Student: The target is a 4Fe-4S ferredoxin-type domain-containing protein, with this sequence: MNKFKVVKSWVTKAGLNACVLLVNDGSHHCGYVEVPEAIGHLDFYGWDEGTVDISVHGGVTYQGYPEWANDKQVIGFDCAHCDDMQKCPEHLKGTSMENMFMYTTGTWRDEEYCVNECESMAEQLINLVPKVSQ

The starting minibinder is: RRMTYDEKEEEIKRIAREDDDQEARMLYNYMRDFRREFGEVDEQNGPLLIRAAEEIIAEAEAAQ

The two are predicted to dock like this:
């Protein structure tokens, strides 16, 4: 089980809860935003065609109900793409997986970068919520 | 049964998504980028990708 640390937890300008995690034993950051219930049935995964498009770093790579989110649905992105710098966690040193970190010479995506991405994701999610006429 | 590279790629994607596996997610990102840049992957051009995929799949099966 990879260790993670909550680096920041806040309410975005759009009114949705967000957090930034440092995951995989300090390897890289991920960002997450809670999904409004009204649109929680939509599929946001950026790996597949035909899903709802959310513009974010590397695309949406998580959608689910993680234990740290208190049973709320979130979507998330990760900073573990080819252009991202990642730190090799200690438990992978000396394994064949360490070689994969030889390809990660890009940019370290810090907390502030991920916060800005979460703010953008939250705004996009709110814009998808149907307006309800009285 | 011996999996093709494409089957390994799909299994890594499934592990990354369904098990929230951070290493599988990292590998799948790389597999996508490599395919986009170089096309089909084989033992000559992507042996490290293949090895990492085999290890992650084996670990996931052992955890079942």
């Amino acid at each position: 089980m990879n260790k993670f640390k909550v680096v920041k937890s806040w309410v975005t300008k759009a009114g949705l809860n967000a957090c930034v995690l440092l995951v995989n034993d300090g390897s890289h950051h991920c960002g997450y935003v809670e999904v409004p219930e009204a649109i929680g049935h939509l599929d946001f995964y950026g790996w597949d065609e035909g899903t709802v498009d959310i513009s974010v770093h590397g695309g949406v790579t998580y959608q689910g109900y993680p234990e740290w989110a208190n049973d709320k649905q979130v979507i998330g992105f990760d900073c573990a793409h080819c252009d991202d710098m990642q730190k090799c966690p200690e438990h992978l040193k000396g394994t064949s997986m360490e070689n994969m970190f030889m390809y990660t010479t890009g940019t370290w995506r810090d907390e502030e970068y991920c916060v800005n991405e979460c703010e953008s994701m939250a705004e996009q999610l709110i814009n998808l919520v149907p307006k309800v006429s009285q | 049964r011996r999996m093709t590279y494409d089957e390994k790629e799909e299994e890594i994607k499934r592990i990354a998504r369904e098990d929230d596996d951070q290493e599988a997610r990292m590998l799948y990102n790389y597999m996508r980028d490599f395919r986009r840049e170089f096309g089909e992957v084989d033992e000559q051009n992507g042996p490290l990708l293949i090895r990492a995929a085999e290890e992650i799949i084996a670990e996931a099966e052992a955890a079942q």

Tutor: The structures and outcomes here are computed predictions, and real binding may differ.

Student: What does I56F do? The binder's Ile56, in helix 3, rests against target Met97.

Tutor: The mutant is predicted to bind more tightly and becomes the parent sequence. Phe56 makes no steady target contact, but binder Glu23 now reaches target Met97, and binder Met26 and Leu27 reach target Met100, while binder Arg32 loses target Trp47. The benefit may be indirect, with the larger ring adjusting how the helices sit.

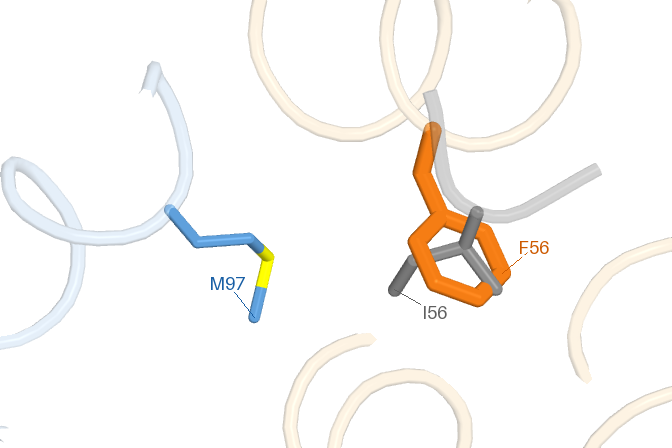
I56F near target Met97, with the old side chain gray, the new one orange and target residues blue. These views use one predicted model apiece and draw its polar contacts as dashes; a bond that most other predictions lack is treated as absent in the text.

Student: And E23A? In helix 2, Glu23 hydrogen-bonds to target His91 and touches Leu92 and Met97.

Tutor: Predicted affinity falls sharply, and the binder cannot be placed with confidence. Alanine probably lacks the reach and charge this site favors.

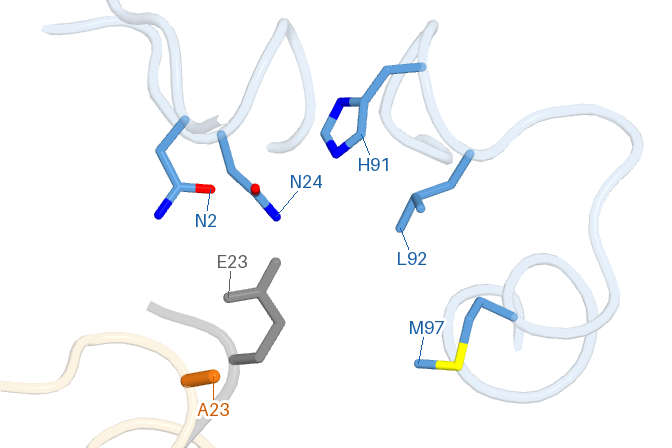
E23A with target His91, Leu92 and Met97.

Student: Its neighbor Gln22 lies against target Val23 and Asn24. What about Q22E?

Tutor: That is expected to be a much weaker binder, with no reliable pose. Glutamate is nearly the same shape, so the likely problem is a charge in a spot that prefers a neutral group.

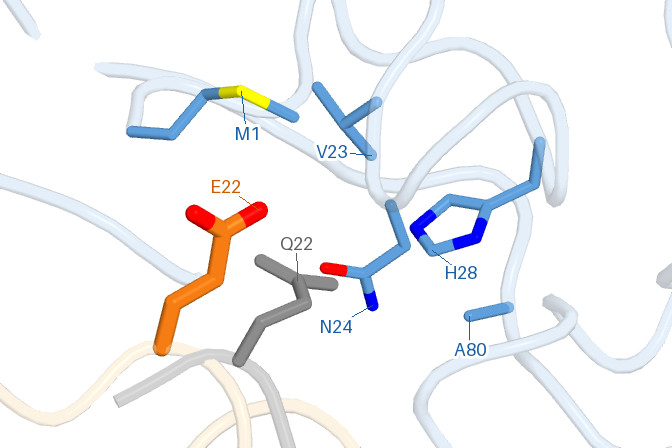
Q22E with target Val23 and Asn24.

Student: Phe34, further along helix 2, contacts target Cys82 and Tyr103. How does F34H fare?

Tutor: It brings a predicted loss, and the binding position becomes uncertain. Histidine's smaller, more polar ring may fit this hydrophobic patch less well.

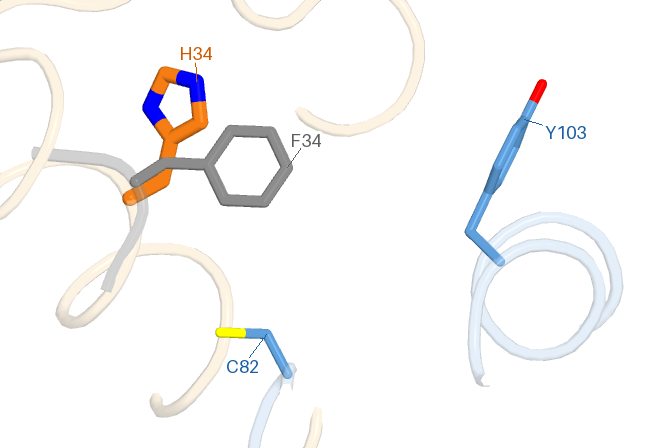
F34H with target Cys82 and Tyr103.

Student: What of E55P? Glu55, in helix 3, touches and hydrogen-bonds to target Ser96.

Tutor: The mutant is predicted to bind far more weakly, without a trustworthy pose. Proline cannot make that side-chain bond and tends to disrupt helices; either could be responsible.

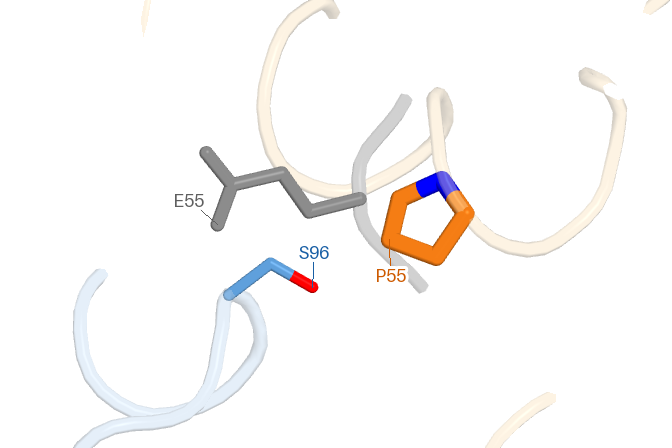
E55P with target Ser96.

Student: Leu27, in helix 2, nestles against target Met97 and Met100. What happens with L27Y?

Tutor: There is a large predicted loss, and no clear binding mode. Tyrosine's bulk and hydroxyl may be hard to accommodate beside the two methionines.

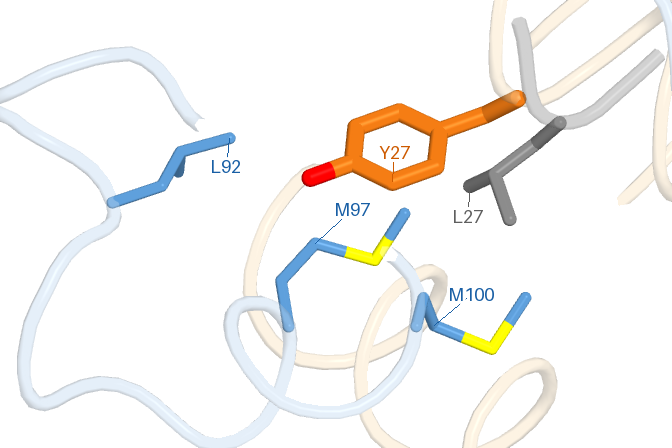
L27Y with target Leu92, Met97 and Met100.

Student: And M26L? The binder's Met26 meets target Ala80, Met100 and Phe101.

Tutor: Predicted affinity falls, and the placement is unreliable. Leucine is also hydrophobic, but it is shorter and branched, so it may not follow a surface that flexible methionine can.

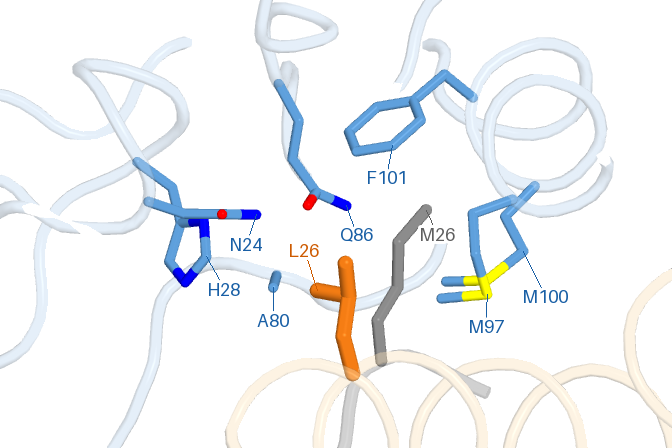
M26L with target Ala80, Met100 and Phe101.

Student: Binder Tyr30 touches target His81, Cys82, Met100 and Tyr103, and hydrogen-bonds to Gln86. What does Y30F do?

Tutor: It is expected to be a weaker binder, with its pose in doubt. Only the hydroxyl is removed, which suggests that a polar tip suits this site, though it need not be the Gln86 bond that matters.

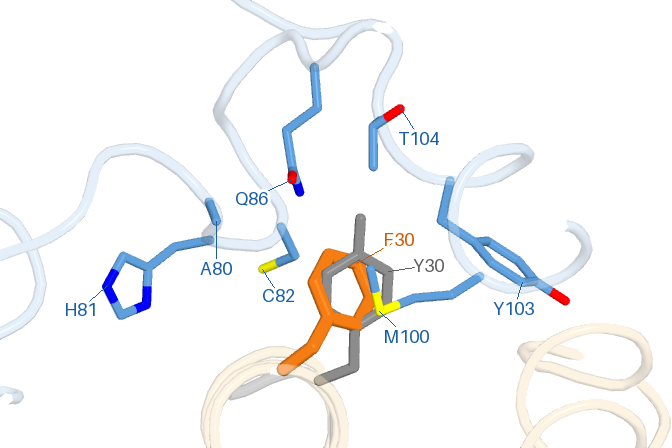
Y30F with target His81, Cys82, Gln86, Met100 and Tyr103.

Student: Returning to Gln22, beside target Val23 and Asn24, how about Q22R?

Tutor: Predicted affinity drops steeply, and no dependable pose emerges. With both charges faring badly, a neutral side chain of modest size seems preferred.

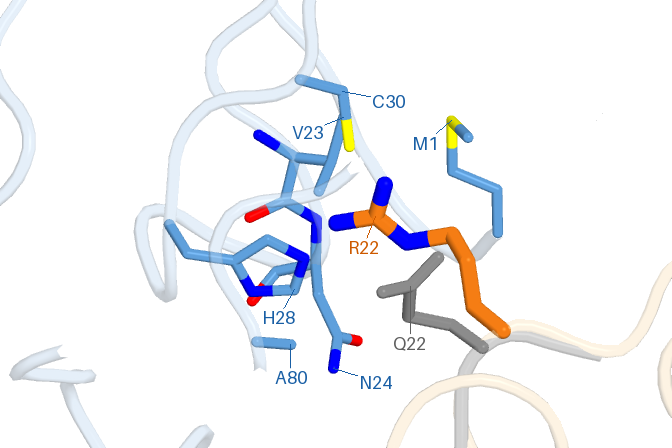
Q22R laid onto the parent's pose, with target Val23 and Asn24.

Student: Arg25, in helix 2, contacts target Trp47, Thr61 and Asp78, and hydrogen-bonds to Thr61's backbone. What about R25E?

Tutor: This mutant is predicted to bind much more weakly, and where it sits is unclear. Glutamate cannot donate that hydrogen bond, and would probably be repelled by Asp78.

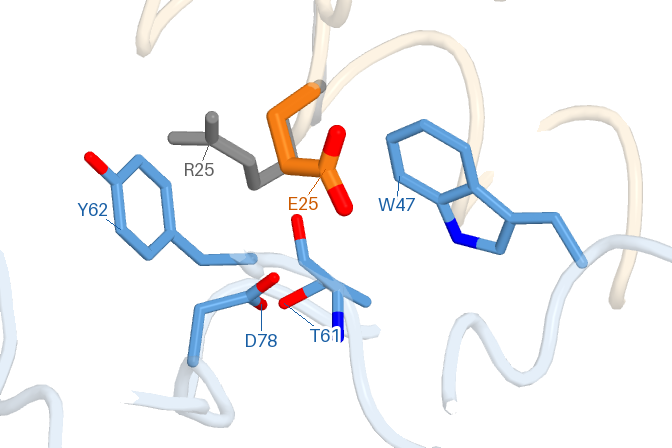
R25E laid onto the parent's pose, with target Trp47, Thr61 and Asp78.

Student: Leu48, in helix 3, leans on target Asn99 and Met102. What comes of L48I?

Tutor: A large predicted gain, making this the new parent sequence. Ile48 keeps both contacts and adds target Met100 and Tyr103, although binder Tyr30 loses its bond to target Gln86. Branching nearer the backbone seems to fit this hydrophobic stretch more snugly.

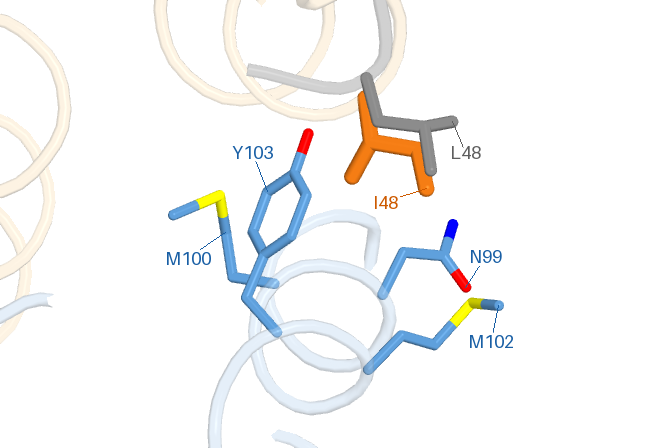
L48I with target Asn99, Met100, Met102 and Tyr103.

Student: In this parent, Glu23 hydrogen-bonds to target Asn24 and touches Leu92 and Met97. What does E23N do?

Tutor: Predicted affinity falls a long way. Yet Asn23 retains those contacts and adds a bond to target His91, while binder Tyr30 and Phe56 regain target Gln86 and Met97, respectively. The contacts do not explain the result; the missing charge might.

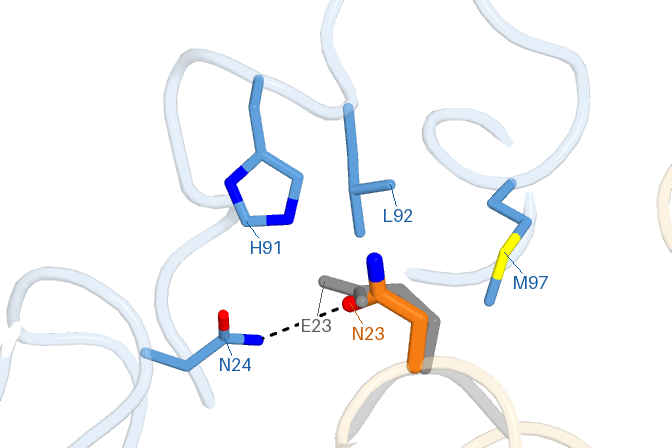
E23N with target Asn24, His91, Leu92 and Met97.

Student: In helix 1, Lys13 lies on target Trp47 and forms a salt bridge with Asp48. And K13L?

Tutor: It is expected to be a far weaker binder, with no convincing placement. Leucine might still cover the tryptophan but cannot pair with aspartate, so the positive charge probably matters.

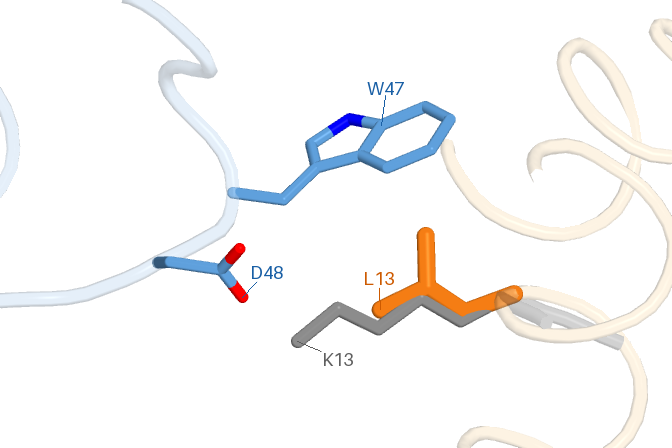
K13L laid onto the parent's pose, with target Trp47 and Asp48.

Student: Asp20, in the loop after helix 1, touches target Tyr62. How does D20N compare?

Tutor: Predicted affinity is essentially unchanged, and the parent sequence stays. Asn20 makes the same contact, so the charge appears dispensable here.

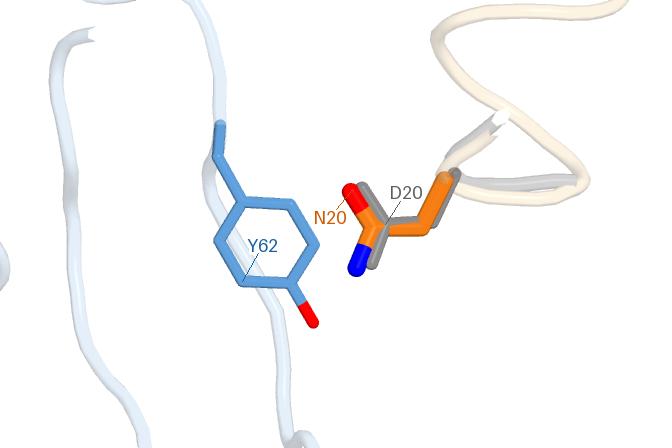
D20N with target Tyr62.

Student: What about D33E? Asp33, in helix 2, contacts target Cys82.

Tutor: The mutant is predicted to bind more tightly and takes over as the parent sequence. Glu33 touches target His81 and Cys82, hydrogen-bonding to the former and to the latter's backbone. Binder Asn29 also gains a bond to His81. The extra methylene likely brings the carboxylate within reach of this target loop.

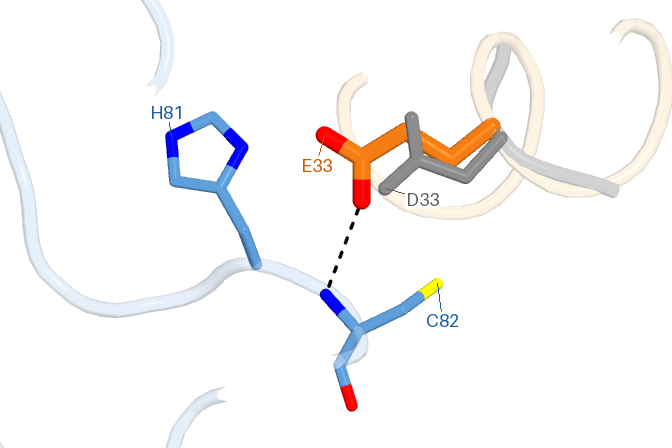
D33E with target His81 and Cys82.

Student: Glu23 now hydrogen-bonds to target His91, still touching Leu92 and Met97. What does E23N do in this background?

Tutor: It gives a large predicted loss. Asn23 bonds to target Asn24 and loses all three of those partners. Binder Tyr30 regains target Gln86 but loses Tyr103, and binder Ile48 loses target Met100 and Met102. Every substitution tried here shortens the side chain and removes its charge, so either feature could be the important one.

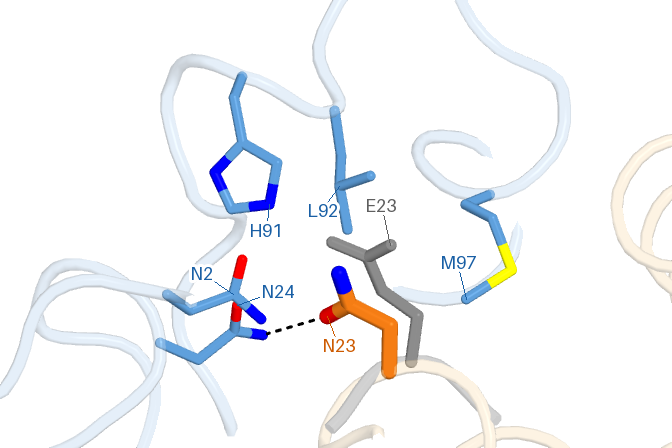
E23N with target Asn24, His91, Leu92 and Met97.

Student: Which design is best overall?

Tutor: The one carrying I56F, L48I and D33E. It has a confidently modelled interface and is predicted to bind far more tightly than the start: RRMTYDEKEEEIKRIAREDDDQEARMLYNYMREFRREFGEVDEQNGPILIRAAEEFIAEAEAAQ

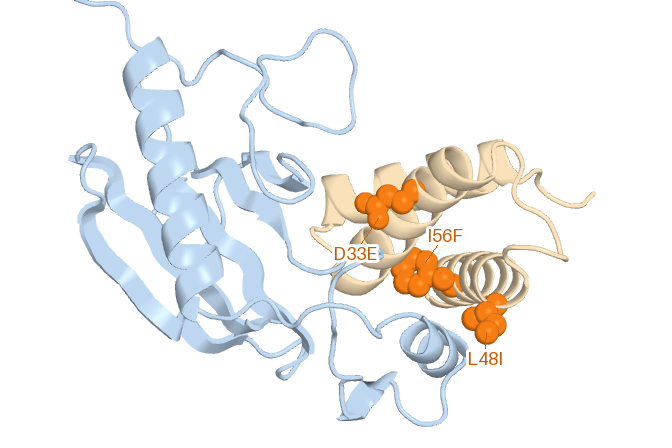
The final complex, with the target pale blue, the binder pale orange and the substituted side chains as orange spheres.

Student: So what does this target want from a binder?

Tutor: The predictions favor well-fitted hydrophobic side chains against the target surface from Met97 to Tyr103: binder Met26, Leu27, Tyr30, Phe34 and Ile48, with Phe56 apparently helping indirectly. Near target Trp47, they favor the positive charges of binder Lys13 and Arg25, facing target Asp48 and Asp78. Glutamates suit binder positions 23, 33 and 55, which hydrogen-bond to target His91, His81 and Ser96, respectively. Binder position 22 does best with neutral glutamine, while 20 accepts aspartate or asparagine.

They argue against a charge at binder position 22, a shorter neutral residue at 23, losing the positive charge at 13 or 25, and proline at 55. In the hydrophobic patch, avoid leucine at 26, tyrosine at 27, histidine at 34 and removing Tyr30's hydroxyl, since even modest changes there can lower predicted affinity.